Target, a 4'-phosphopantetheinyl transferase family protein from Porphyromonas: MLPRASSVQIEQVEGLPDGIALYLCRFTSKGRKEQLSGERKEQLNRGRELVLHLIQEALSLPSPPELAHHPSGAPFLPQHPEKSISISHAEGVVAVLLAPSTYRLGVDVERRRPQLLRVQTKYLHDDELPMLFPSVPGELTALTLLWSAKEALFKLLQPPSQSLLDFHLKDFSLLPSALGRIGLFPSAPHPALCASDCSSFAAPDQPSPSDLRPFSSGLLTFEASSSSSRLVPLSFNLYDDFLLTYCWTRE

Starting minibinder: MKERVKKLAKEFLEKLKGTTVLDLHEFIKETVAGMEEFMKEYGLSDEELEFFLTVIWNNYFEVDQ

This is the structural model for those sequences.
């Protein structure tokens, strides 16, 4: 049984190359606190059902497709070997990136993660945060963006090393809509106060209803040392309560 | 009109052939820094300029492969 489409907010991210599609979907769980383990498992099942629904719609299929995973955890569509897919979810939000099998893909959605304030040296070089903050408003937002970007790059490149330090931010650009709104942005939560952010540690009862349009977007370029100094471009969108990073490359 | 903006973006992509993605960042930053003049020269709204740069970024990676 499909989830009711009218209770779900779906956006296709625009401006991608022909053949590449990115869907972003917000959903709510019905009305109860997640005090019961059955309700938490039900929320995870709804996220998986929405992913299948999105793929079904994107590929114009008569029924939901089979979704499988390689031993690495990377998803694939056994019935559609001509397609590549990358999937990410956070509480109440899913992203699905689809392209022809000639592409490798990376997508990540993240809510702000206060723990990142304490573990910067584990995944960041000293020069990376100063490159983004304060142009990206909020220290925790910039930290979470860099984390999310490197997770998406890891999915894209699947390097034999598991170190996010193999990725080094080299440049970034903000798109003009973000620059035209500097000083009028919705406030991001203060990064230090977000160390106890309930939406990062405890599952919320439901995602905040918000406009699916991002308040900021931009472009990042990383150097991947495991790829012979290859420069890898990546895009990002900042929303009030989460952020999205996405990238692709041809095989 | 989005088709007109895509056509303009394709013309600039031809001029960007053989450059690096870091050069593309510089092009974007310079275009944004002078956006009023750029929009006036090419008859673009704020929304159209954002779409123009988005198309350039997304299609630059396609050509570079």

All structures and binding outcomes here were predicted, not measured.

## Variant 1: p.Asp46Glu

Binder Asp46, in helix 3, had no consistent target contact. With glutamate, the interface was predicted to bind better, and this variant became the incumbent. Glu46 only grazed target Pro176, Ser177 and Ala178, while binder Phe51 gained packing against target Glu14 and Gly15. Longer reach may have helped seat the helix.

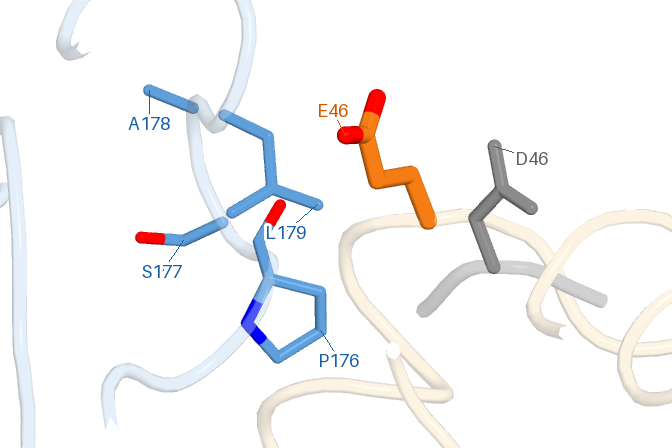
p.Asp46Glu, old side chain gray and new orange, with target Pro176, Ser177 and Ala178 in blue. These views use one predicted model apiece and draw its polar contacts as dashes; some don't hold up in repeat predictions, and the text doesn't count them.

## Variant 2: p.Lys29Phe

Binder Lys29, in helix 2, made a salt bridge with target Asp171 and a hydrogen bond to the Phe172 backbone. The swap was a large predicted regression from the incumbent. No reliable bound arrangement emerged, plausibly because phenylalanine can supply neither interaction.

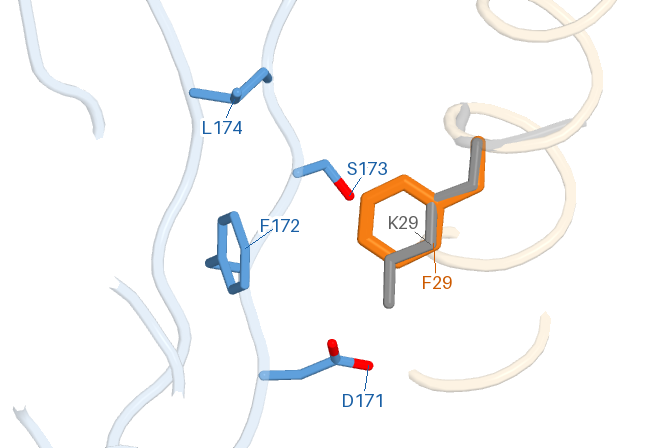
p.Lys29Phe overlaid on the earlier pose, with target Asp171, Phe172 and Ser173.

## Variant 3: p.His25Glu + p.Leu53Arg + p.Val55Ala

Binder His25, in helix 2, nestled against the target's strands, hydrogen-bonding to Ser173 and Thr221. In helix 3, Leu53 rested on target Leu175 and Val55 brushed target Gly15. The variant showed greatly reduced predicted binding and was dropped. It could not be placed with confidence. New charges at packed positions may have been responsible, though no swap was isolated.

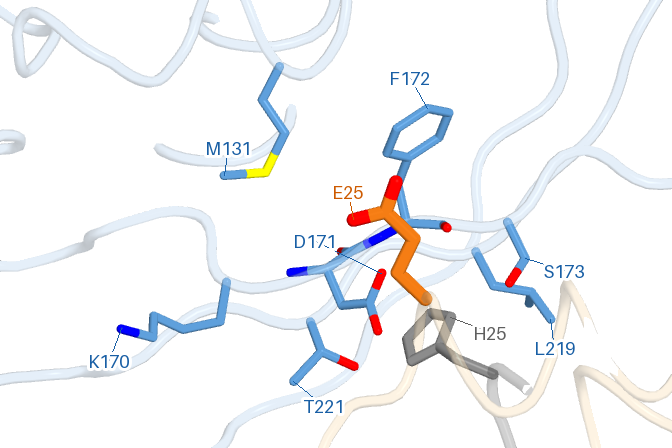
p.His25Glu overlaid on the earlier pose, with target Asp171, Ser173, Leu219 and Thr221.

## Variant 4: p.Trp57Ile

Binder Trp57, in helix 3, lay against target Leu219 and hydrogen-bonded to Ser235. The swap appeared to improve predicted binding greatly and was carried forward. Ile57 contacted both Leu175 and Leu219 of the target. A compact aliphatic side chain probably fitted these leucines well enough to outweigh the lost hydrogen bond.

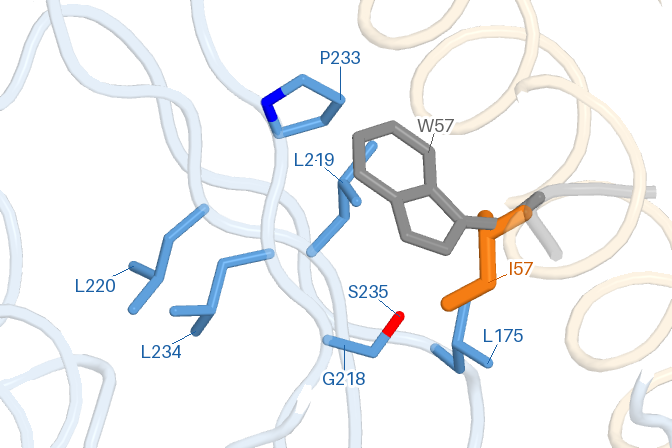
p.Trp57Ile with target Leu175, Leu219 and Ser235.

## Variant 5: p.Glu47Gln + p.Asn58Val + p.Phe61Tyr

Along binder helix 3, Glu47 formed a salt bridge with target Arg213, Asn58 contacted target Leu16, Trp248 and Ser235, and Phe61 met target Pro233. The variant was modelled as about as effective a binder as the incumbent, which stayed. Val58 kept the packing but not the Ser235 hydrogen bond, Gln47 lost the salt bridge, and Tyr61 disengaged. These interactions seemed dispensable here.

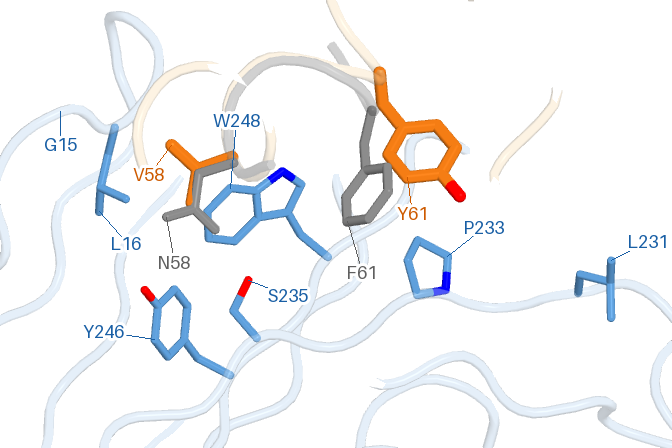
p.Asn58Val + p.Phe61Tyr with target Leu16, Pro233, Ser235 and Trp248.

## Variant 6: p.Leu53Trp

Binder Leu53 sat against target Leu175 and Pro176. With tryptophan, binding was expected to be far weaker than the incumbent's, and leucine stayed. Trp53 touched the same residues, but binder Leu22 and Lys29 lost packing on target Asp171 and Ser173, respectively. The bulky ring may have nudged helix 2 away.

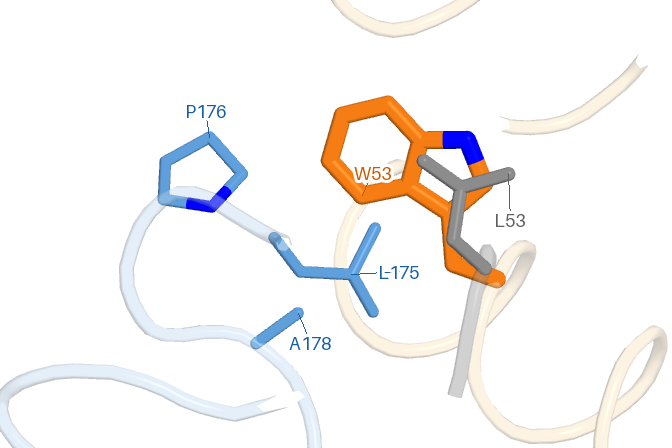
p.Leu53Trp with target Leu175, Pro176 and Ala178.

## Variant 7: p.His25Phe + p.Met35Ser + p.Glu50Val

Binder His25 hydrogen-bonded to target Ser173 and Thr221, Met35 in helix 2 leaned on target Pro176, and Glu50 in helix 3 paired with target Arg213. This variant's interface was predicted to bind far worse, so it was set aside. Phe25 kept much of the packing without the hydrogen bonds, Ser35 left Pro176, and Val50 traded the salt bridge for target Pro176 and Ala178. Lost polar pairing may have mattered, but the swaps were not separated.

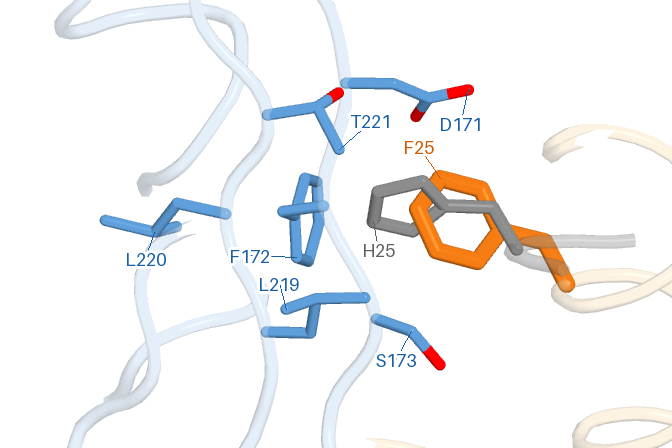
p.His25Phe with target Asp171, Ser173, Leu219 and Thr221.

## Variant 8: p.Glu50Ala + p.Asn58Val + p.Asn59Asp

Binder Glu50 paired with target Arg213, Asn58 hydrogen-bonded to target Ser235, and Asn59 engaged the target's Gly15 backbone and Pro17. The computed result was a large regression, leaving the incumbent in place. Ala50 merely skimmed target Pro176, Val58 lay along the target's Gly15–Pro17 loop, and Asp59 made no lasting contact. Since variant 5 tolerated Val58, positions 50 and 59 were the likelier causes.

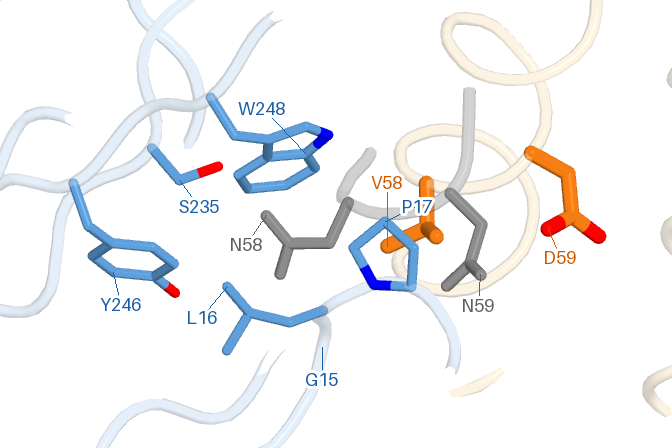
p.Asn58Val + p.Asn59Asp with target Gly15, Leu16, Pro17 and Ser235.

## Variant 9: p.Phe61Gln

Binder Phe61 rested on target Pro233. The variant showed essentially unchanged predicted binding and was not adopted. Gln61 lightly touched target Tyr103 and Arg250, while binder Glu62 lost its bonds to both. An aromatic ring seemed unnecessary at this end of helix 3.

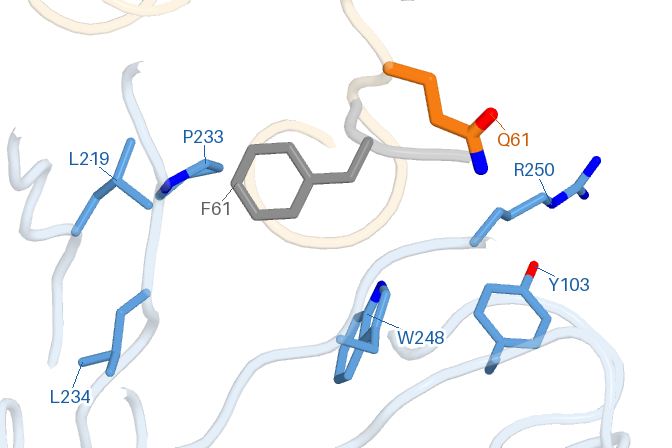
p.Phe61Gln with target Tyr103, Pro233 and Arg250.

## Variant 10: p.Leu22Tyr + p.Ile57Leu + p.Glu62Ser

Binder Leu22, in helix 2, touched target Asp171 and Leu231, Ile57 met target Leu175 and Leu219, and Glu62 bonded to target Tyr103 and Arg250. Together the swaps appeared to impair predicted binding and were discarded. Tyr22 and Leu57 kept their partners, adding target Lys170 and Gly218 respectively, while Ser62 retained only packing on target Pro17. Variant 9 had tolerated losing Glu62's bonds, so altered shape at 22 or 57 may have mattered more.

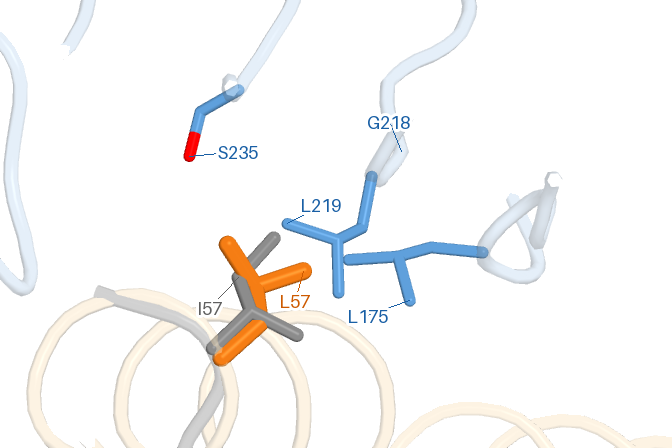
p.Ile57Leu with target Leu175, Gly218 and Leu219.

## Variant 11: p.Tyr60Trp

Binder Tyr60, in helix 3, had no regular partner on the target. The variant was predicted to be a roughly equal binder, and the incumbent remained. Trp60 also stayed off the interface, which probably explained the tolerance, although binder Phe61 gained contact with target Trp248.

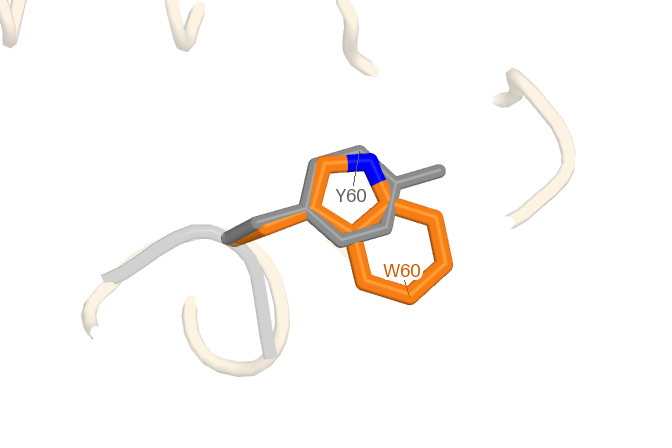
p.Tyr60Trp, with no target residue near enough to draw.

## Variant 12: p.Lys29Leu + p.Glu46Trp + p.Asn59Met

In the incumbent, Lys29 and Glu46 formed salt bridges with target Asp171 and Arg181, respectively, and Asn59 hydrogen-bonded to the target's Gly15 backbone. Binding was expected to be weaker than the incumbent's, and the swaps were dropped. Leu29 lost touch with the target, while Trp46 and Met59 packed against its Ser177 and Pro17. Hydrophobic contact apparently failed to replace the polar bonds, though individual costs were unresolved.

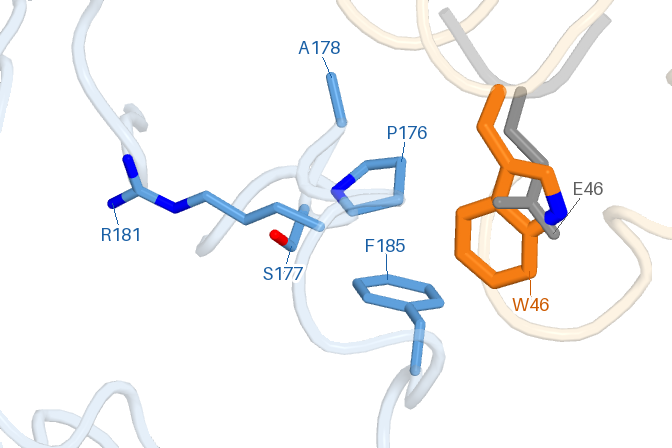
p.Glu46Trp with target Pro176, Ser177 and Arg181.

## Variant 13: p.Glu62Trp

Binder Glu62 touched target Pro17, hydrogen-bonded to Tyr103 and formed a salt bridge with Arg250. With tryptophan, the modelled interface bound about the same, and glutamate stayed. Trp62 moved onto target Pro233, and binder Asn58 gained contact with target Tyr246. New packing may have offset the lost bonds, or those bonds contributed little.

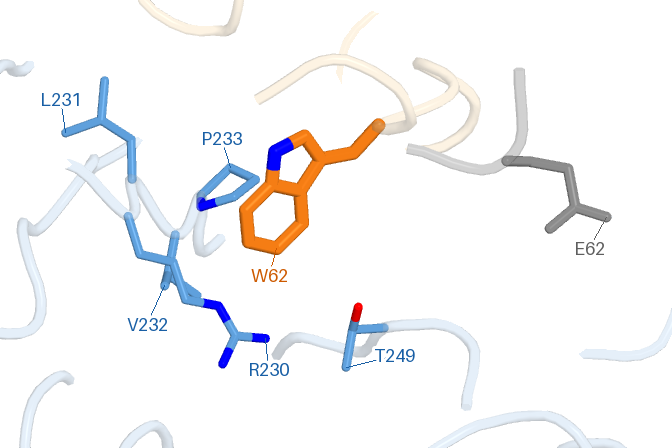
p.Glu62Trp, the old binder overlaid on the new pose, with target Leu231, Val232 and Pro233.

## Variant 14: p.Glu26Lys + p.Phe61Gln + p.Asp64Asn

Binder Phe61 lay on target Pro233, whereas Glu26 in helix 2 and Asp64 in the terminal loop had no stable target contacts. The combination was a predicted improvement and became the incumbent. Gln61 kept the Pro233 contact and hydrogen-bonded to the target's Trp248 backbone, while Lys26 and Asn64 stayed unengaged. Gln61 alone had been neutral, so the binder's reduced negative charge may have contributed, but the contacts did not settle this.

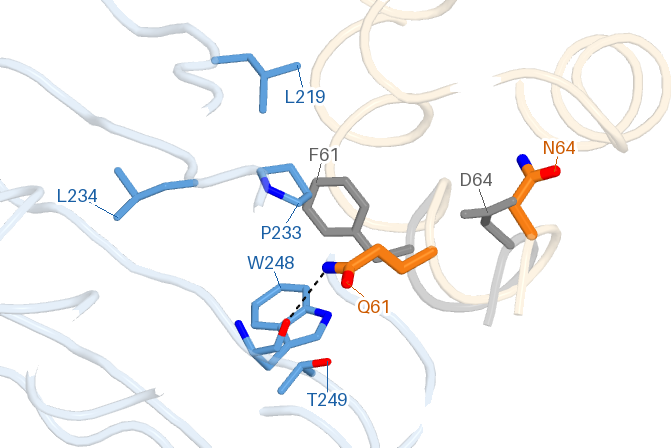
p.Phe61Gln + p.Asp64Asn with target Pro233, Trp248 and Thr249.

## Variant 15: p.Lys29Ile + p.Phe51Tyr + p.Ile57Trp

Binder Lys29 bonded to target Asp171 and Phe172, Phe51 in helix 3 covered target Glu14 and Gly15, and Ile57 met target Leu175 and Leu219. The variant showed sharply reduced predicted binding and was not kept. Ile29 and Tyr51 made only glancing contacts, while Trp57 spread across both leucines and target Ser217 and Gly218. Variants 2 and 4 suggested that losing the lysine and restoring the tryptophan could both have hurt.

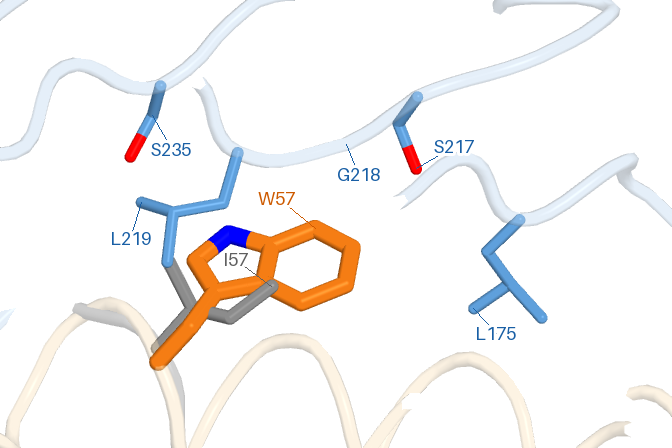
p.Ile57Trp with target Leu175, Ser217, Gly218 and Leu219.

## The best design and what the target favored

The last incumbent carried p.Glu26Lys + p.Asp46Glu + p.Trp57Ile + p.Phe61Gln + p.Asp64Asn. It was predicted to bind far better than the start, with a confidently modelled interface.

Final sequence: MKERVKKLAKEFLEKLKGTTVLDLHKFIKETVAGMEEFMKEYGLSEEELEFFLTVIINNYQEVNQ

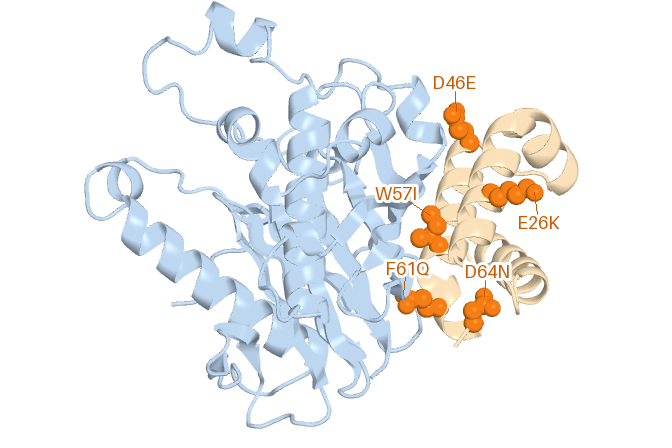
The final complex, target pale blue and binder pale orange, with side chains that differ from the start as orange spheres.

The predictions favored moderately sized aliphatic side chains, binder Leu53 and Ile57, against the target's Leu175, Pro176 and Leu219 patch. Tryptophan at either position was strongly disfavored. Beside this patch, they favored positively charged binder Lys29 facing target Asp171 and the Phe172 backbone, and every variant with a hydrophobic residue there fared worse.

On the weaker evidence of combined swaps, they also favored hydrogen bonding from binder His25 to target Ser173 and Thr221, an acid at binder position 50, and an amide at 59 for the target's Gly15 backbone. Glutamate was preferred to aspartate at binder position 46, and Lys26, Gln61 and Asn64 helped as a set. Binder positions 60 to 62 tolerated single swaps. The changes to avoid were added bulk over the target's leucines and loss of the polar partners along its Asp171–Ser173 strand.